# Substitutions in a minibinder against ribosomal protein uL10

An aspartate stands out on a loop of the target, the large ribosomal subunit protein uL10 from Pseudomonadota. Its negative charge lies right beside a leucine, in a site otherwise rich in nonpolar side chains, so a binder meets two kinds of chemistry at once.

Target sequence: MAKSRELKSEMLEDAQQSIKDASSIIYGEYRGLDVESMTQLRKTSRSVGVKLKIYKNTIFKKALAGSKFESLNERLDGPLVYGISSDAVAPAKLLVDFSKENEGLVVKGGALDGSILDLNSVKALAAIPPRNELIGKLLGVANGPIQGFVRTLNEVPSRLVRVLSAIRDQK

Starting minibinder, 78 residues: QNEEKRALQQAMIIEVSLLLVNARQYKGQPKIQKALRKLANEERGVFNSMKKMFADDPAFLKKMEEKFAKLDEIFADQ

Folding the sequences together gives this model.
Amino acid sequence: MAKSRELKSEMLEDAQQSIKDASSIIYGEYRGLDVESMTQLRKTSRSVGVKLKIYKNTIFKKALAGSKFESLNERLDGPLVYGISSDAVAPAKLLVDFSKENEGLVVKGGALDGSILDLNSVKALAAIPPRNELIGKLLGVANGPIQGFVRTLNEVPSRLVRVLSAIRDQK
Amino acid sequence: QNEEKRALQQAMIIEVSLLLVNARQYKGQPKIQKALRKLANEERGVFNSMKKMFADDPAFLKKMEEKFAKLDEIFADQ
């Protein structure tokens, strides 16, 4: 009774803290994962700086209210696991890559900077190289590559926009 | 046709959102900010050239305008 109320309050505060500095939130259905697979997913999430969380939808929806991710509320259905990070790419890459090897995890969608992403957009986001790998390569090169580094951080969606725009311009 | 239009909308939202996240992340790094500003100007040009295609989706246009406005605020605060 008092403990149940305290536990709900703790989970809400945890969810709010997880969202506070988040750049991306990616979610999926996880019920097909066994304990060993979930343990491995949690281990990998820690190594890449992704908060891997399971929240009841009612609690997570309360945490989303008033945040830049509020629009996710309409997309949340059933038991979900959330990958949350200040890195724009890391949660998408974690969950998409894991789902390729583990059918029990089904990626459903996400949000980037408050904008809703469908599954294809999540997959596109997952294809971008990790930020720490890119920064490591940049530090080994002179200032000339900074423009290339910035383009690499944004390149996958830009290629899609340019390709679709080029198709439209062909008349 | 509607699928291609929706895919383009999603790609444009992803691109400007990545610019925003990166502009916030790399505050105080003038060379990276300059490169981000140049890329943002290119993407704004693409968006402006395609506005008429999306005239039937004012919510999308508003969202894109808001994100570019946030980019301008970040770049002005350098």

The aspartate is target Asp113, which initially forms salt bridges with binder Arg24 on helix 1 and Lys67 on helix 3. Helix 1 also covers target Leu112, while helix 2 lies along target Ile146, Phe149 and Val150.

All structures and changes in binding here come from computation, not measurement. Each design makes substitutions in the incumbent, the best binder so far, and is compared with it.

## Design 1: K63E

K63E renders the binder more potent in predicted binding, and this design becomes the incumbent. On helix 3, binder Lys63 only grazes target Ser115, whereas glutamate hydrogen bonds to it. A carboxylate is a good acceptor for a hydroxyl, which may explain the gain. The pose also shifts, however: binder Val21 reaches target Asp113, and binder Leu8 and Met12 leave target Val161.

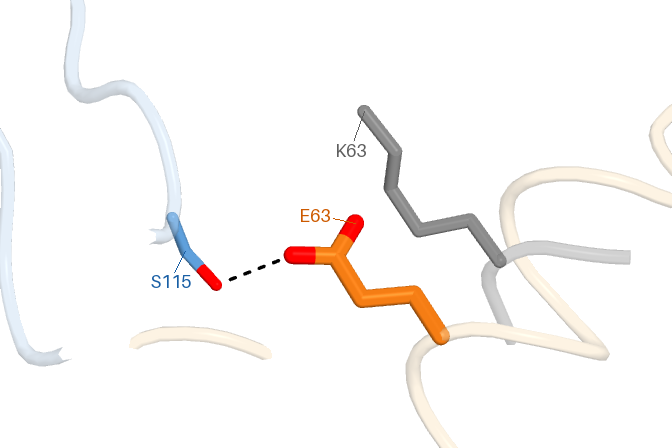
K63E beside target Ser115, with the old side chain gray, the new one orange and the target blue. These views use one predicted model apiece and draw its polar contacts as dashes; the text counts only contacts that most of the models share.

## Design 2: Q10L, L18Y and L20K

Due to Q10L, L18Y and L20K, the predicted interaction is severely undermined, and the incumbent stays. The variant cannot be placed reliably, so only the old helix 1 contacts guide us. Leucine cannot reproduce the hydrogen bonds from binder Gln10 to target Ile116 and Ser121. Tyrosine may crowd target Leu112, Leu125 and Leu153, and lysine replaces a light contact with target Asp113. Any of these could contribute.

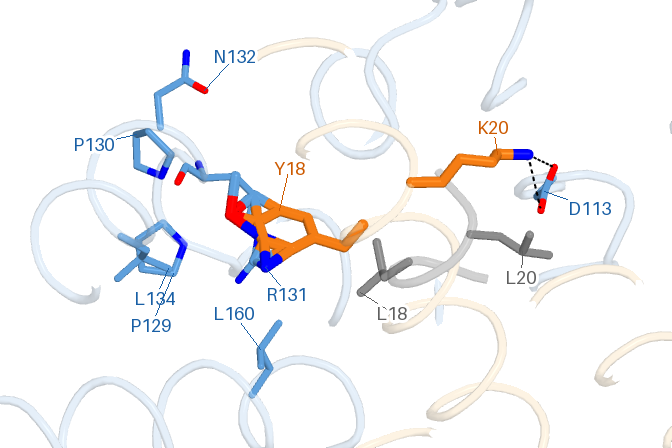
L18Y and L20K, with target residues including Asp113, Arg131 and Leu134.

## Design 3: L39F and K67S

The note on L39F with K67S reads: probably a far worse binder, as modelled. Neither is kept, and no trustworthy complex emerges. Binder Leu39, on helix 2, rests against target Phe149 and Val150, where a ring may be too bulky. Serine cannot preserve the salt bridge from binder Lys67 to target Asp113, a second plausible cost.

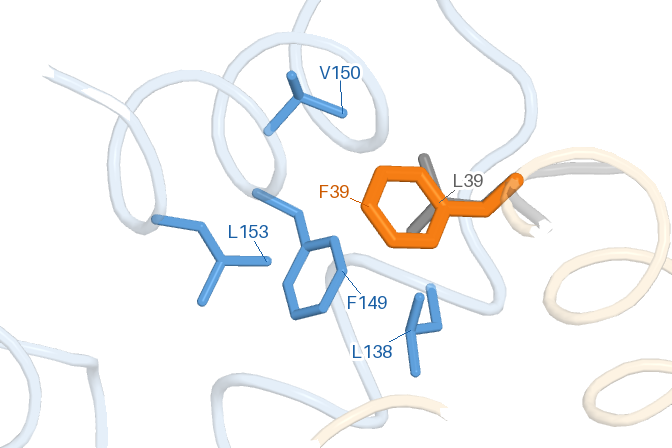
L39F laid onto the earlier design's pose, with target Leu138, Phe149, Val150 and Leu153.

## Design 4: L20F

We flag L20F as probably far looser than the incumbent in predicted binding, and discard it. Binder Leu20, on helix 1, only brushes target Asp113, yet this single substitution leaves no dependable binding arrangement. A rigid ring may fit poorly beside the charged loop, but so faint a contact does not explain so large a loss.

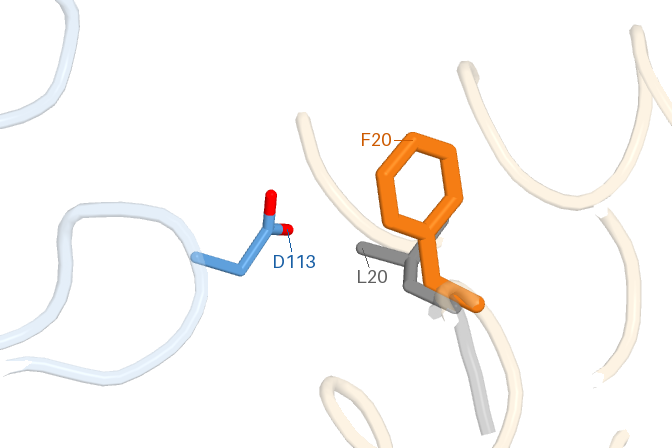
L20F with target Asp113.

## Design 5: L8Q, K31D, I32Y and E63A

L8Q, K31D, I32Y and E63A are predicted to render the binder less potent, so the incumbent stands. In a shifted pose, binder Tyr32 on helix 2 keeps contact with target Leu139 and hydrogen bonds to the Ile135 backbone. Binder position 8 trades target Val156 and Leu160 for Val150. Meanwhile, binder Asp31 loses target Leu139 and binder Ala63 gives up the bond to target Ser115, losses that may outweigh the gains.

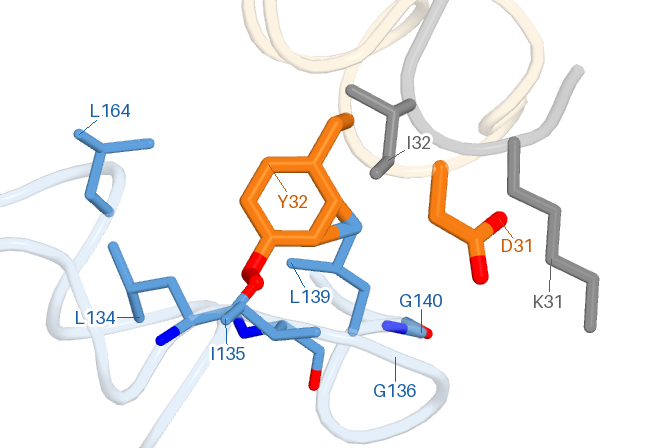
I32Y and K31D, with target residues including Ile135, Leu139 and Leu164.

## Design 6: Q10R, S17D, L18M and Q25E

Due to Q10R, S17D, L18M and Q25E, the computed interaction is greatly weakened, and none is retained. All lie on helix 1, and their new contacts are uncertain. Binder Ser17 and Leu18 touch target Leu112, so an aspartate at 17 might be repelled by neighbouring target Asp113. The hydrogen bonds of binder Gln10 are also at risk, as is that from binder Gln25 to the target Ser86 backbone.

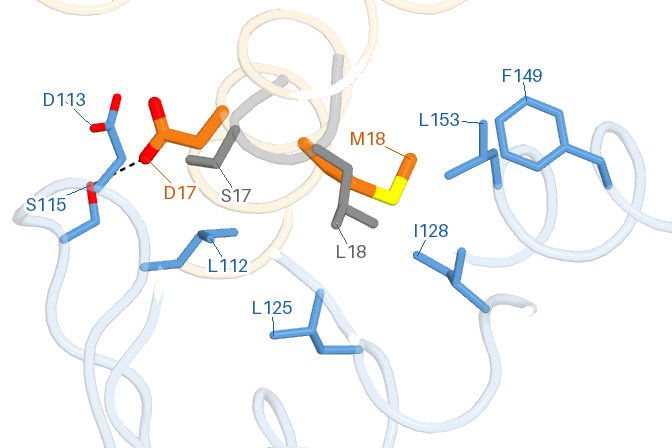
L18M and S17D, with target residues including Leu112, Asp113 and Leu153.

## Design 7: E15M, S17N and N22Y

For E15M, S17N and N22Y, the prediction reads: probably a better binder. All three helix 1 substitutions carry forward. Binder Met15 exchanges a hydrogen bond to target Asn154 for nonpolar contact with Leu153. Binder Asn17 keeps target Leu112, reaches Asp113 and hydrogen bonds to Ser115. Binder Tyr22 lies against target Arg131 and Leu134, where asparagine has no lasting partner. Each change looks useful, but their contributions cannot be separated.

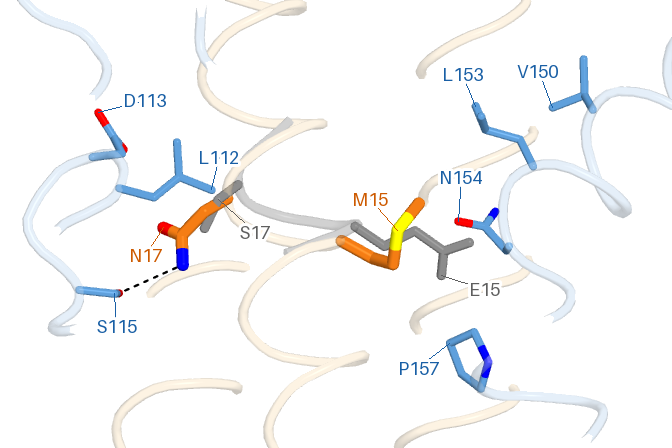
S17N and E15M, with target residues including Asp113, Ser115, Leu153 and Asn154.

## Design 8: V21W, R24Q, I32V and K38A

We flag V21W, R24Q, I32V and K38A as expected to bind far more loosely, and keep the incumbent. No reliable placement is found. Tryptophan may overfill the space of binder Val21 against target Ser23 and Asp113, while losing binder Arg24 removes a salt bridge to that aspartate. On helix 2, I32V shortens a side chain touching target Ile135 and Leu139, whereas binder Lys38 has no regular partner to lose.

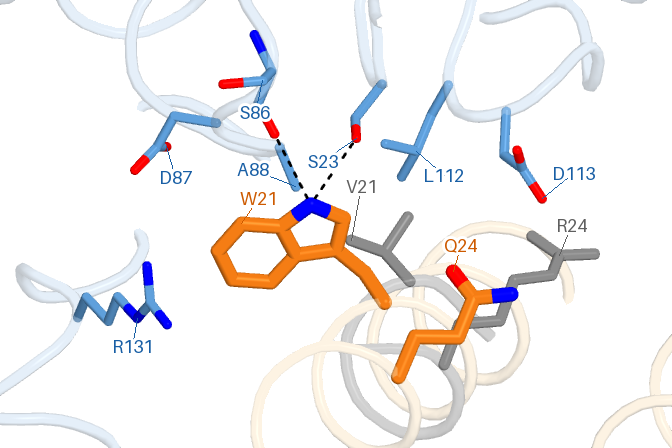
V21W and R24Q, with target residues including Ser23, Ala88 and Asp113.

## Design 9: Q10N and V46K

Q10N and V46K render the binder more potent in the prediction, giving a new incumbent. Binder Gln10 hydrogen bonds to target Asp118 at this stage, and the shorter asparagine bonds to target Ser121 instead. On helix 2, binder Lys46 just reaches target Val150 and Asn154, where valine makes no sustained contact. The repositioned amide is a plausible benefit, though neither substitution is tested alone.

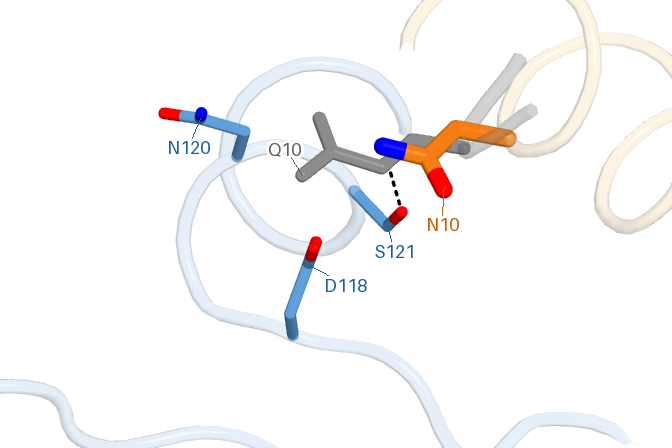
Q10N with target Asp118, Asn120 and Ser121.

## Design 10: L8R and L39A

Due to L8R and L39A, the modelled interaction is reinforced, and both are adopted. Binder position 8 has no persistent contact before or after. Binder Leu39 touches target Ile146, Phe149 and Val150, while alanine keeps only Phe149. Elsewhere, binder Ala7, Met15 and Leu18 gain target Val161, Val150 and Leu153, respectively. A smaller residue at 39 may let the helices settle closer, consistent with the loss in the design containing L39F.

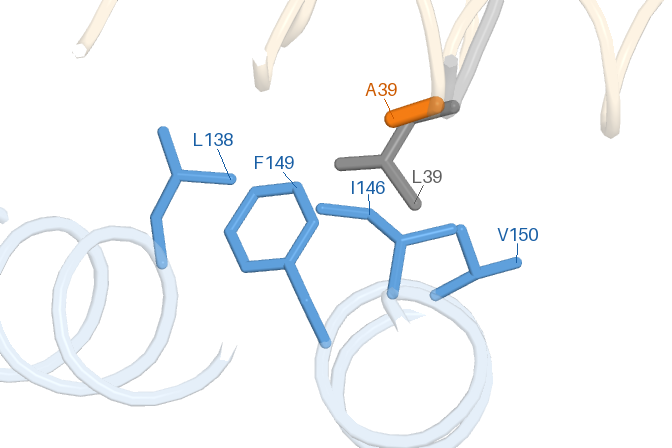
L39A with target Leu138, Ile146, Phe149 and Val150.

## Design 11: L18M

The note on L18M reads: probably a neutral change in predicted binding. The incumbent keeps its leucine. Methionine retains target Leu112 and Leu153 and adds Ala88 and Val89, while binder Glu3 loses a salt bridge to target Arg168. These effects may cancel. The result also suggests that the trouble in design 6 lies with the other substitutions, although the background differs.

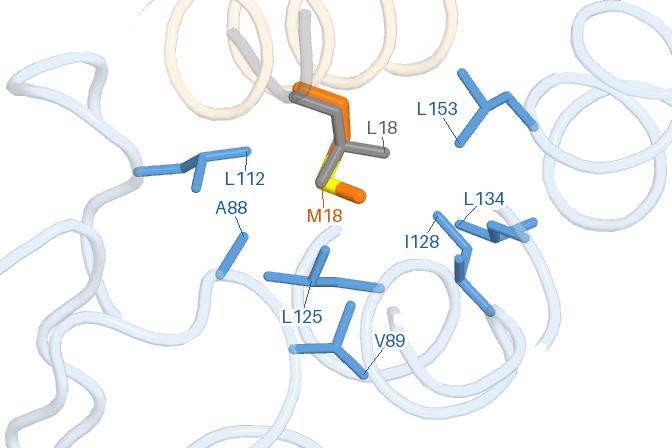
L18M, with target residues including Ala88, Val89, Leu112 and Leu153.

## Design 12: L36K

L36K is flagged as probably far looser in computed binding, and is dropped. Binder Leu36, on helix 2, sits against target Leu138, but lysine finds no stable partner, and binder Ala7 also loses target Val161. Burying a charge against hydrocarbon is costly because nothing replaces the water around it, so lysine probably cannot take over the leucine's role.

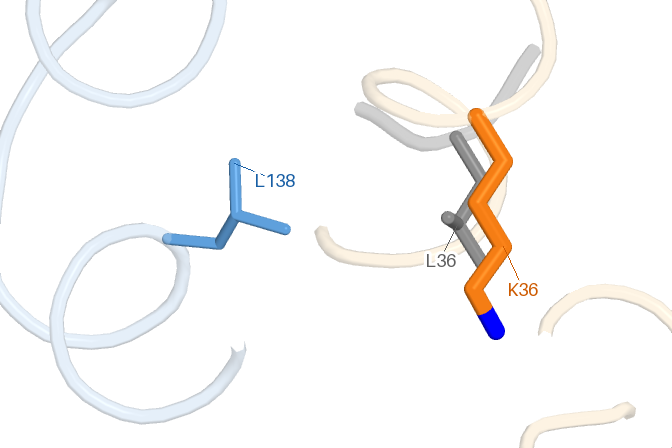
L36K with target Leu138.

## Design 13: I14L, L19K, V21F and E42T

I14L, L19K, V21F and E42T render the binder far less potent as modelled, and the incumbent remains. Binder Leu14 adds target Pro157, binder Lys19 hydrogen bonds to target Asn154, and binder Phe21 trades target Asp113 for Asp87 and Ala88. But binder Thr42 loses target Ile146, the pose shifts, and binder Glu3, Ala7 and Asn10 each lose an interaction. The local gains seem to come at the expense of the wider fit.

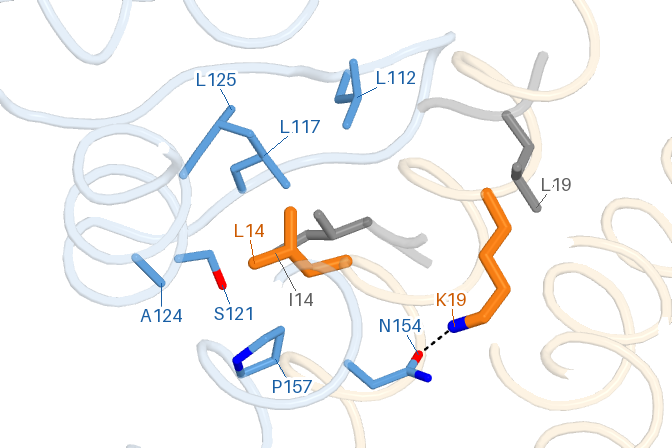
I14L and L19K, with target residues including Ser121, Asn154 and Pro157.

## Design 14: L18V

Due to L18V, the predicted interaction is undermined, so leucine stays. Binder Leu18 nestles against target Leu112 and Leu153, whereas valine only skims these and their neighbours. Since methionine is tolerated, reach seems to matter here as well as nonpolar character. Valine's branching near the backbone also suits a helix less well.

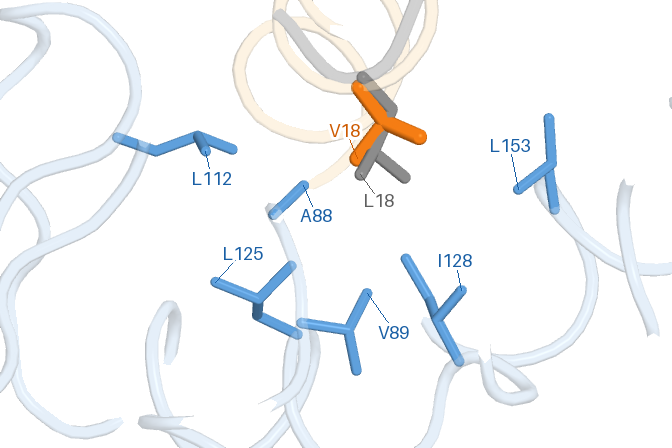
L18V, with target residues including Leu112, Leu125, Ile128 and Leu153.

## Design 15: V21F and E42W

For V21F with E42W, the prediction reads: probably a much worse binder. Neither is kept. Binder Phe21 again leaves target Asp113 for Asp87 and Ala88, while binder Trp42, on helix 2, loses target Ile146 and scarcely meets Val150. Every design with an aromatic residue at 21 fares badly, which suggests limited room, though other substitutions accompany it each time.

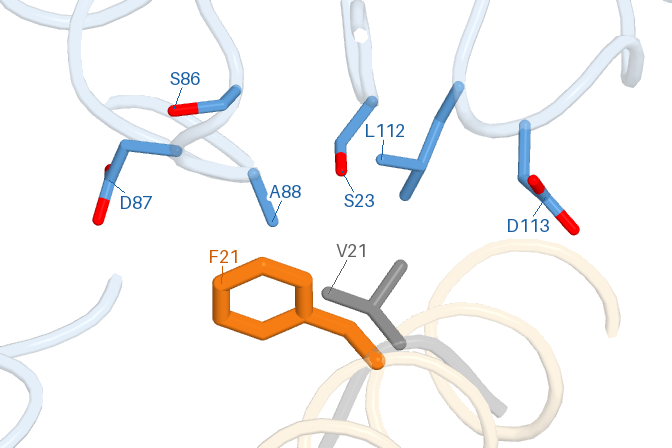
V21F, with target residues including Ser23, Asp87, Ala88 and Asp113.

## Design 16: N2P, M12L, Y26S and K70E

We flag N2P, M12L, Y26S and K70E as probably tighter than the incumbent in predicted binding, and keep all four. On helix 1, binder Tyr26 leans on target Arg131 and Ile135, whereas serine hydrogen bonds to that arginine. Binder positions 2 and 12 have no lasting target contact either way, and binder Glu70 brings a like charge near target Asp113. The new bond, with gains such as binder Met15 against target Pro157, may offset that repulsion, but no single substitution can be credited.

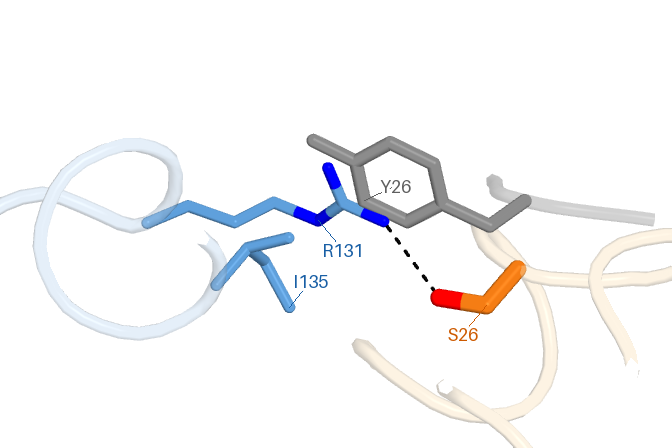
Y26S with target Arg131 and Ile135.

## What the target wants from a binder

Design 16 is the best overall, with a confidently modelled interface and far better predicted binding than the start. It carries N2P, L8R, Q10N, M12L, E15M, S17N, N22Y, Y26S, L39A, V46K, K63E and K70E.

Final sequence: QPEEKRARQNALIIMVNLLLVYARQSKGQPKIQKALRKAANEERGKFNSMKKMFADDPAFLKEMEEKFAELDEIFADQ

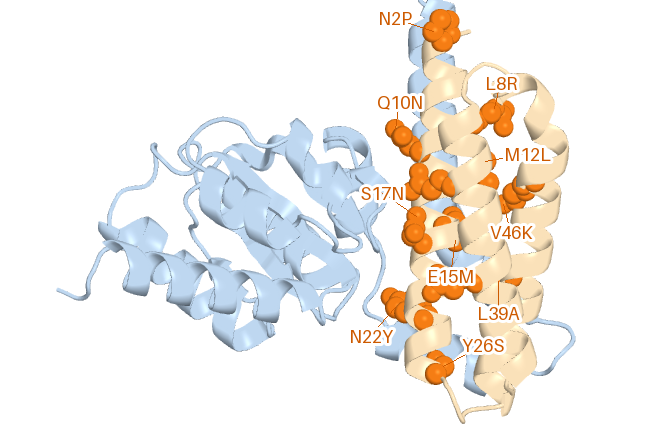
The whole final complex, with the target pale blue, the binder pale orange and side chains that differ from the start as orange spheres.

Around target Asp113 and Ser115, the predictions favor polar partners: binder Arg24 and Lys67 for salt bridges to the aspartate, and binder Asn17 and Glu63 for hydrogen bonds to the serine. Short polar side chains also appear to suit binder position 10, facing target Asp118 and Ser121, and position 26, facing target Arg131. Of these, only Glu63 is tested alone.

On the nonpolar surface, the predictions favor leucine or methionine at binder position 18 and leucine at 20 and 36, each supported by a single substitution. Grouped substitutions point more tentatively to binder Met15, Tyr22 and Ile32, with compact Val21 and Ala39. The predictions argue against shortening binder position 18 to valine, placing lysine at 36, or introducing an aromatic ring at 20 and, less certainly, at 21 or 39.